Nanobody edits against a STAS domain-containing protein from Anaerolineae

The nanobody covers a patch of this STAS domain-containing protein where an acidic loop near the N-terminus meets several strands and a helix near the C-terminus. The surface mixes carboxylates with exposed hydrophobic side chains.

Target sequence: MSVTVERLEGEPILIATMRGYITYADVREVYRLSKALITVQDNKIYRITDVWQADSSFTEMLKVIQRATQEVAASTEDTRIQVVFVGAHSWIQFFRNTMQNRGIDIAVFTDMDKALQAVHLMIANDRETG

Starting nanobody: QVQLQESGGGLVQAGGSLRLSCAASGSISYINATGWYRQAPGKQRELLASITGLDNIKYADSVKDRFTISRDNAKNTVYLQINSLKPEDTAVYYCNSRIYNRETGLADYWGQGTQVTVSS

Backbone model:
């Protein structure tokens, strides 16, 4: 139903918040809002998608997977973007497992604090090696 | 409920120093950024310094040689050290923090302000 995407000030982190029943159209809105917040100077962006107040279905997640190769910009297949979920639904694990079989690593946390801690560690590692 | 409280203001002679504190309390998942502002009577509120959770720091040109911002994550507190104070630094000093909370999402919070008065 509602989607917001906000970029943390001074950090390569987007927080997407989804509420209500998530369809592929809502996922496209996350992509559109993310694209507007990413610049040509961004080499790596972490998008934490908080779905605790949302629900969906395996059918909707299949639509997302099937159409991701057609809308790469700001999608889960955009190599600039590392996707992280916050939530506990089985359709999240289904999506994560399917994308892992396609070589795309997606982390899932039940707690925003732990998700942010992990992303900050990833950012620190990127700066050290990059 | 998130609240910010400034402290450390007061009366000080020109050339003196003060350390201002901005302490956050309540339901806080992450403090993304904190800025220190000041407002003198009849003037617009002015951004002086900001710091992010990744320690990206910015200063206004007018204060960059005299003011230092820092944070203490364990205390959810951001400090502004203000040195070599001049009478024109007299103002109410405010902090603003952008804080993530699961209930409200990412939002801006303001403190009530602390008065700094610099006598010549």
């Amino acid at each position: 139903m509602s989607v917001t995407v906000e970029r943390l000030e001074g950090e390569p982190i987007l927080i997407a918040t989804m509420r209500g029943y998530i369809t592929y159209a809502d996922v496209r809105e996350v992509y559109r809002l993310s694209k507007a917040l990413i610049t040509v100077q961004d080499n790596k962006i972490y998008r934490i998608t908080d779905v605790w107040q949302a629900d969906s279905s395996f059918t909707e997640m299949l639509k997302v997977i099937q159409r991701a190769t057609q809308e790469v910009a700001a999608s889960t297949e955009d190599t600039r973007i590392q996707v992280v979920f916050v939530g506990a639904h089985s359709w999240i694990q289904f999506f994560r497992n399917t994308m892992q079989n396609r070589g795309i690593d997606i982390a899932v946390f039940t707690d925003m604090d732990k998700a942010l801690q992990a992303v900050h560690l990833m950012i620190a590692n990127d700066r050290e090696t990059g | 409920q998130v609240q910010l409280q400034e402290s450390g203001g007061g009366l000080v002679q020109a050339g003196g120093s003060l350390r201002l504190s901005c302490a956050a309390s309540g339901s806080i998942s992450y403090i993304n950024a904190t800025g220190w502002y000041r407002q003198a009577p009849g003037k617009q509120r002015e951004l002086l310094a900001s710091i992010t959770g990744l320690d990206n720091i910015k200063y206004a040109d007018s204060v960059k040689d005299r003011f230092t911002i820092s944070r203490d994550n364990a205390k959810n507190t951001v400090y502004l050290q203000i040195n070599s104070l001049k009478p024109e630094d007299t103002a109410v000093y405010y902090c603003n923090s952008r804080i993530y909370n699961r209930e409200t999402g990412l939002a801006d919070y303001w403190g009530q302000g602390t008065q700094v008065t610099v006598s010549s």

Numbering runs sequentially along each chain, without an antibody scheme. The structures are computed, as is every verdict on whether an edit strengthens, weakens or maintains binding.

At the start, the binder's CDR1 meets the target loop, L8 to E11, through Y30, N32 and A33, with Y30 also reaching helical L116 and H120. CDR2 touches the same loop through L54 and N56. In CDR3, Y100 and R102 engage the target's strand residue D50, and L106 lies against its E6 and L8. Edits always refer to the binder, and each mutant is built on and compared with the working design, the best so far.

The first mutant combines T52A in CDR2 with N101S in CDR3, and predicted affinity rises. T52 only grazed the target's E9 and G10, whereas alanine settles against E9. Position 101 makes no lasting contact either way. The binder's L54 leaves target E11 and its N56 loses a hydrogen bond to the G10 backbone, but its D55 gains a salt bridge to target R127. A reseating of CDR2 may explain the gain, though neither edit is tested alone. Both are carried forward.

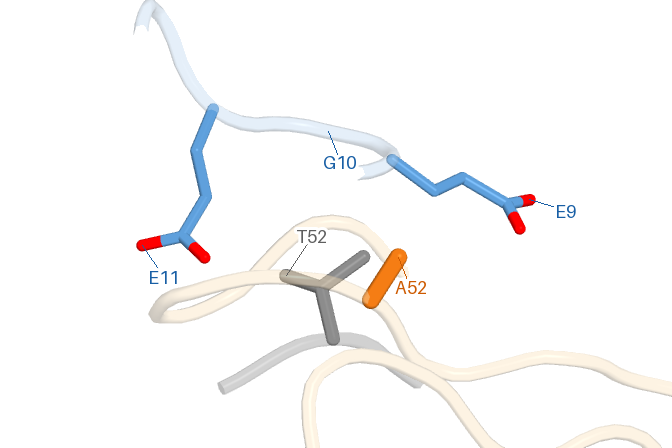
T52A beside target E9, G10 and E11, with the old side chain gray, the new one orange and target residues blue. Only one of the repeated predictions is pictured each time, with dashes for its possible hydrogen bonds; some don't hold up in repeat predictions, and the text doesn't count them.

With N32G and D55V, predicted affinity falls steeply. N32 lay against the target's L8 and E9 and hydrogen-bonded to the E9 backbone and to E11, while D55 paired with target R127. Glycine and valine cannot make those side-chain bonds. The mutant has no reliable pose, so the cause is an inference.

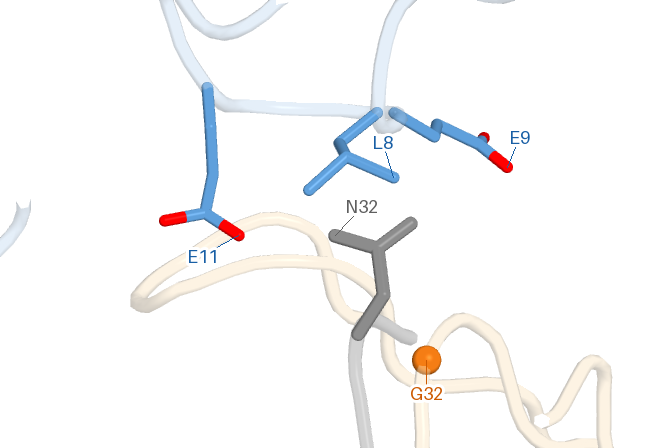
N32G beside target L8, E9 and E11.

S29N with G53A is predicted to impair binding greatly. In CDR1, S29 hydrogen-bonded to the target's D113, which asparagine merely brushes. G53 skimmed the acidic loop, while alanine meets target H120. The binder's Y30 loses its hydrogen bond to E11 and its packing with L8 and H120. New hydrogen bonds from CDR3 to target T17 and R19 evidently do not compensate.

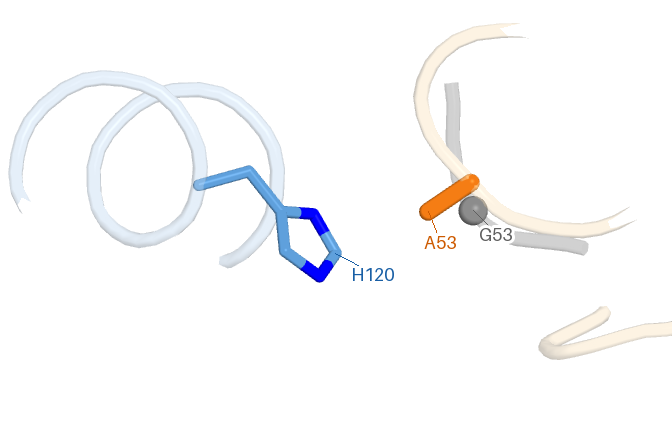
G53A near target H120, with the old binder laid onto the new pose.

Pairing G53N with L54K in CDR2 makes predicted affinity fall sharply, leaving no dependable model of the complex. Asparagine may crowd the target loop beside G53. L54 rested against the target's H120, and lysine would put a positive charge there, not far from R127.

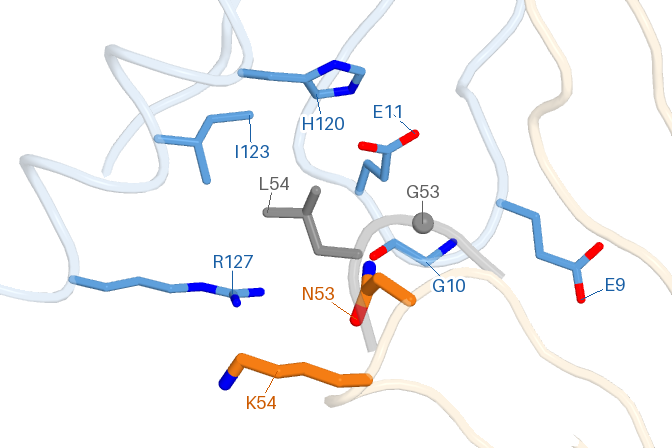
G53N and L54K laid onto the earlier pose, near target E9 to E11, H120 and R127.

Y30D and N32S together are predicted to impair binding severely. Y30 spanned the target's L8, E11, L116 and H120, hydrogen-bonding to E11 and H120. Aspartate would trade that ring for a charge beside a glutamate, and serine may be too short for the bonds N32 made. The mutant's position is uncertain.

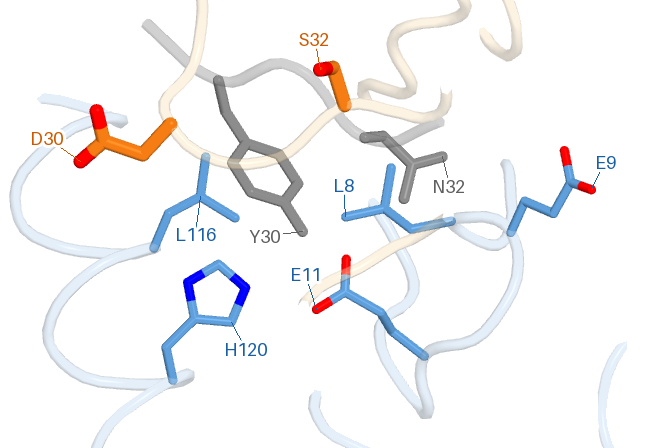
Y30D and N32S laid onto the earlier pose, near target L8, E9, E11, L116 and H120.

In CDR3, R98N with Y100N brings a large fall in predicted affinity. R98 formed a salt bridge with the target's E6, and Y100 touched its M112 and hydrogen-bonded to its D50. No credible pose emerges, but two short, neutral amides would give up both charge and reach.

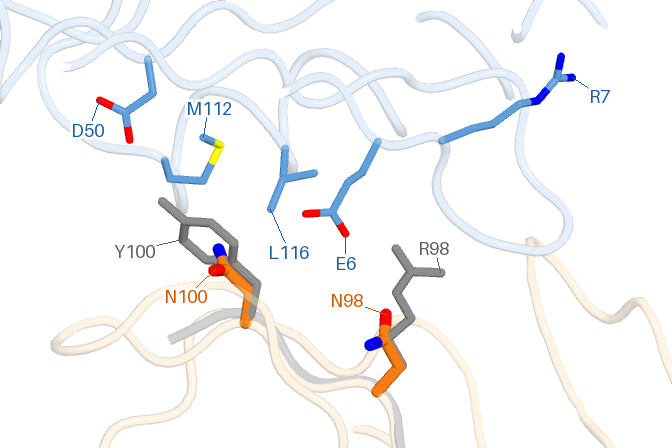
R98N and Y100N laid onto the earlier pose, near target E6, D50 and M112.

Predicted affinity also falls heavily with S29Q and G53K, and the binder cannot be placed reliably. Glutamine may not reproduce the serine's bond to target D113. Lysine looks complementary to the acidic loop, but position 53 may lack room for it.

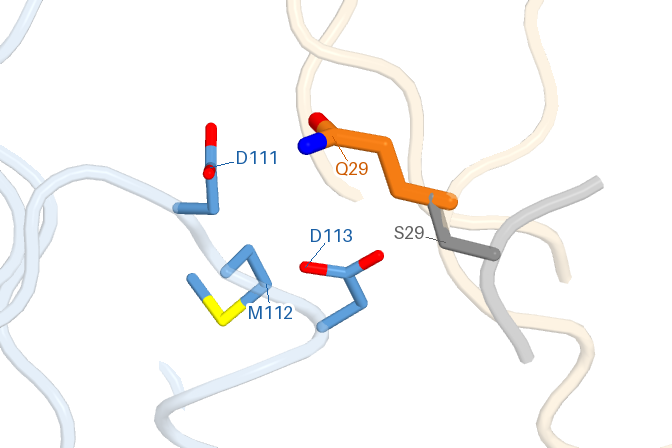
S29Q beside target D111, M112 and D113.

Y100H plus L106R is predicted to impair binding strongly. Histidine is shorter than the tyrosine that reached the target's D50 and M112. Arginine might pair with target E6, but replaces a leucine that also covered hydrophobic L8. Without a trustworthy pose, these remain plausible explanations.

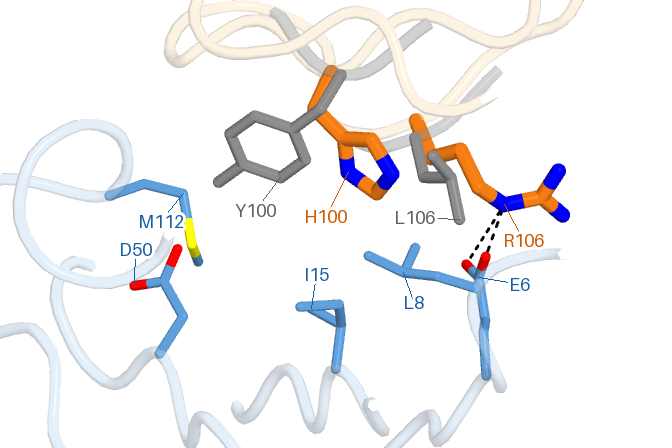
Y100H and L106R beside target E6, L8, I15, D50 and M112.

For N32T with A52P, predicted affinity falls a long way, and the docking is unresolved. Threonine lacks the amide with which N32 bonded to the target loop. Proline could distort CDR2 where A52 met target E9.

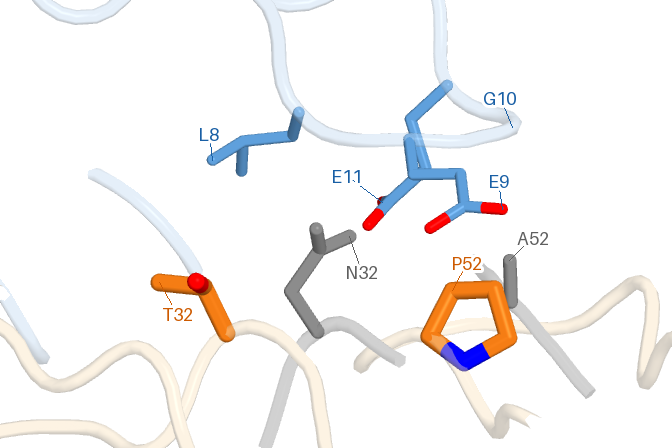
N32T and A52P beside target L8, E9, G10 and E11.

Combining G53N and Y100N is predicted to impair binding markedly, again without a settled pose. It adds bulk beside the target loop and removes the ring from target M112. Both edits appeared earlier with other partners, but neither has been isolated.

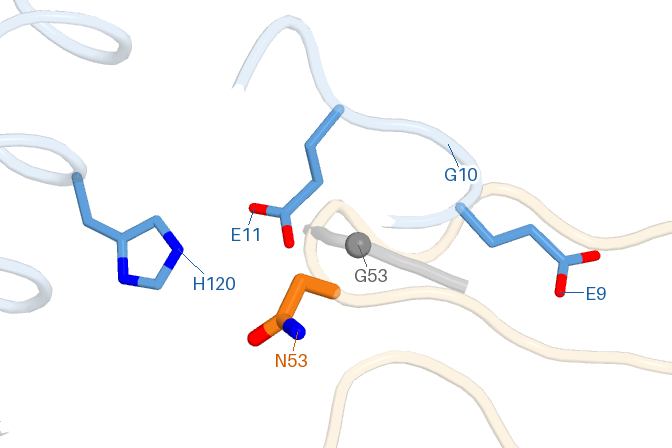
G53N laid onto the earlier pose, near target E9, G10, E11 and H120.

With G53D and L54F, predicted affinity falls sharply and no convincing complex forms. Aspartate would face the target's E9 and E11, inviting repulsion as well as crowding. Phenylalanine enlarges the side chain against target H120, with an effect that cannot be separated.

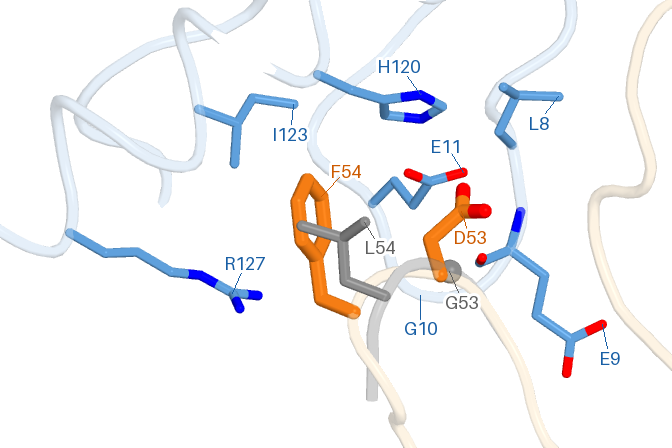
G53D and L54F laid onto the earlier pose, near target E9 to E11, H120 and R127.

S29Y with A52V is predicted to improve binding. Tyrosine exchanges the serine's hydrogen bond to target D113 for packing against M112, and valine extends the alanine's contact from target E9 to G10. The binder's R98 gains a salt bridge to E9, while its A33 loosens from E9 and its Y100 loses the bond to D50. Added nonpolar contact may outweigh the lost hydrogen bonds, though the edits share the credit. Both join the working design.

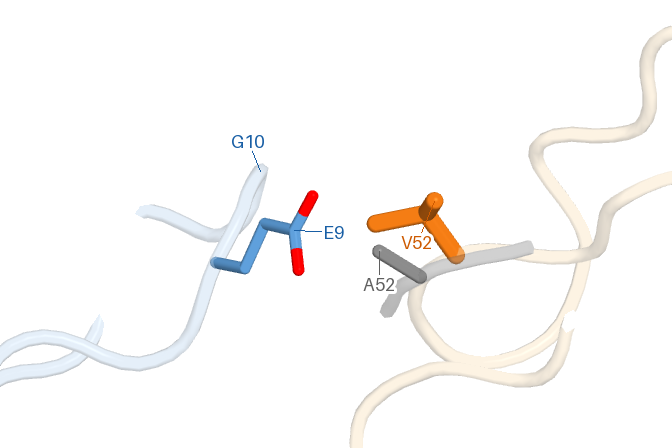
A52V beside target E9 and G10.

N32D with V52T makes predicted affinity fall steeply, with no secure pose. Aspartate keeps the shape of N32 but loses its amide donor and puts a negative charge beside target E9 and E11. Threonine restores the starting residue, which made little contact with the loop.

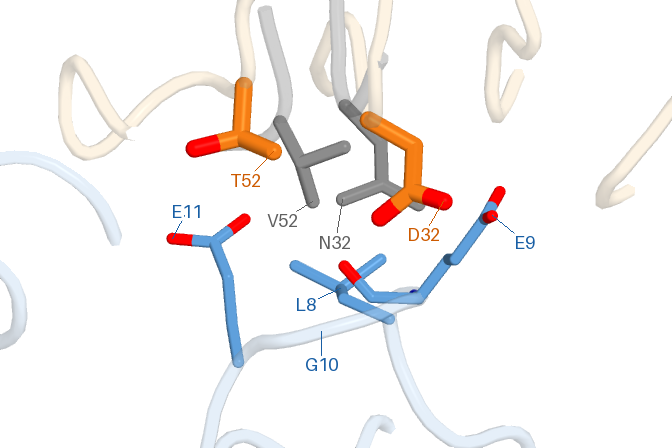
N32D and V52T laid onto the earlier pose, near target L8, E9, G10 and E11.

A33P and L106E are predicted to impair binding greatly, leaving the binder's placement in doubt. A33 now hardly meets target E9, so its contacts explain little, though proline might disturb neighboring N32. Glutamate would replace the leucine on target L8 with a charge near E6.

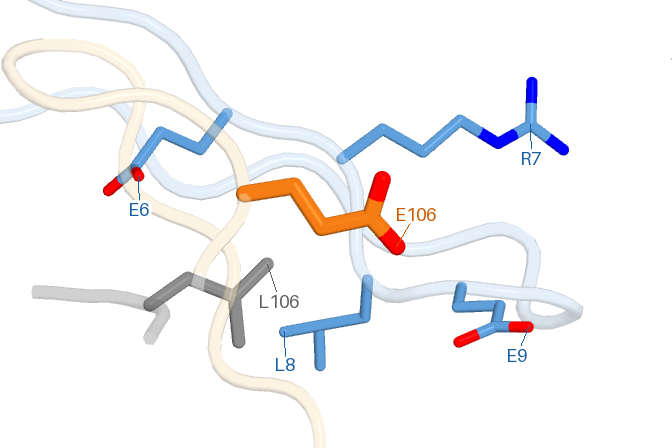
L106E laid onto the earlier pose, near target E6, R7, L8 and E9.

The conservative pair Y30F and L54F causes a large fall in predicted affinity. F54 still meets the target's H120. F30 keeps target L8 but shifts toward M112 and L116, without the tyrosine's hydrogen bonds to E11 and H120. New CDR3 contacts with target T17 and Q53 do not make up the difference. The missing hydroxyl is the likelier cause, although L54F may contribute.

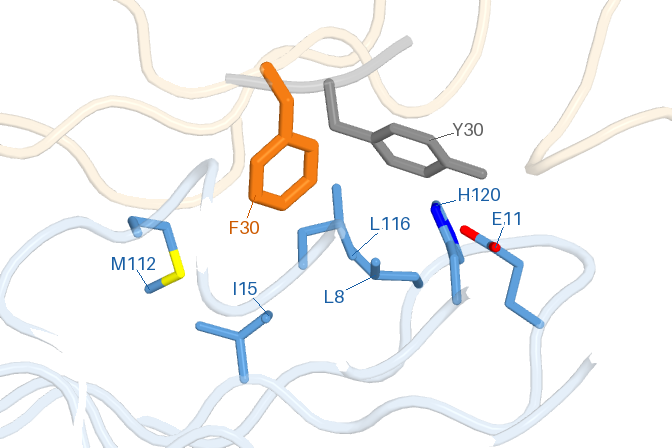
Y30F beside target L8, E11, M112, L116 and H120.

Y30W with Y100E is predicted to impair binding severely, and its pose is unreliable. Tryptophan is bulkier and lacks the hydroxyl of Y30. Glutamate would set a charge against the target's hydrophobic I15 and M112, which Y100 covered.

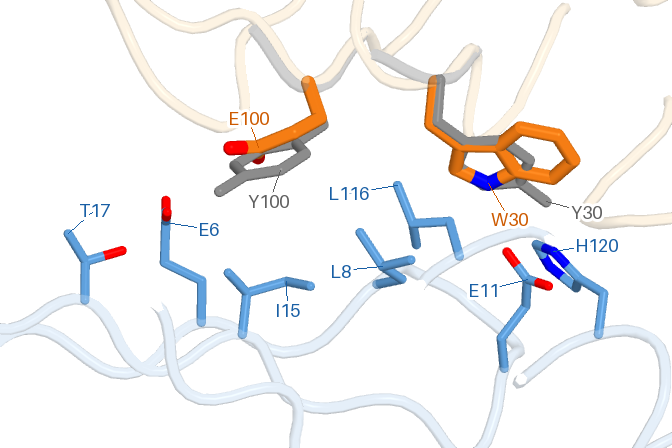
Y30W and Y100E laid onto the earlier pose, near target L8, E11, I15, L116 and H120.

With N32Y and Y100K, predicted affinity falls far, and no clear pose is found. A ring at position 32 probably cannot keep the amide's bonds to the target loop, and lysine seems a poor substitute for an aromatic face against target I15 and M112.

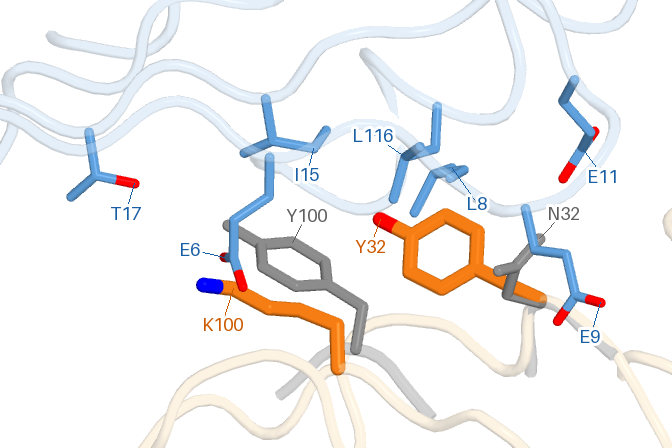
N32Y and Y100K laid onto the earlier pose, near target L8, E9, E11 and I15.

The best design overall carries S29Y, T52V and N101S. Its interface is confidently modelled, and its predicted affinity is far above that of the start.

Final nanobody: QVQLQESGGGLVQAGGSLRLSCAASGSIYYINATGWYRQAPGKQRELLASIVGLDNIKYADSVKDRFTISRDNAKNTVYLQINSLKPEDTAVYYCNSRIYSRETGLADYWGQGTQVTVSS

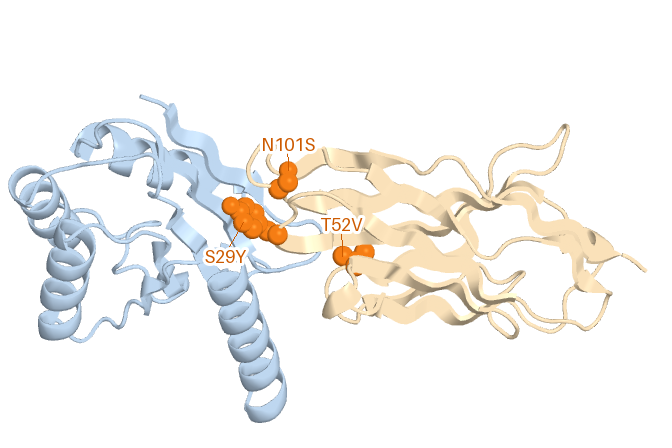
The final complex, with the target pale blue, the binder pale orange and side chains that differ from the start as orange spheres.

The predictions favor a binder that grips the target's L8 to E11 loop with neutral hydrogen-bonding groups and covers the hydrophobic surface alongside. On the binder, that means tyrosine at 30 to bridge E11 and H120, asparagine at 32 for the loop, a small nonpolar residue such as valine at 52, and glycine at 53. Tyrosines at 29 and 100 cover the target's M112, with the latter also on I15, and leucines at 54 and 106 cover H120 and L8. Charge suits places where it has a partner, as binder D55 does in target R127 and binder R98 in target E9. The predictions argue against acids facing the acidic loop, charges on the hydrophobic contacts, any side chain at 53, prolines at 33 or 52, and replacing Y30, N32 or Y100. Because every edit came in a pair, these preferences are inferred from patterns across mutants.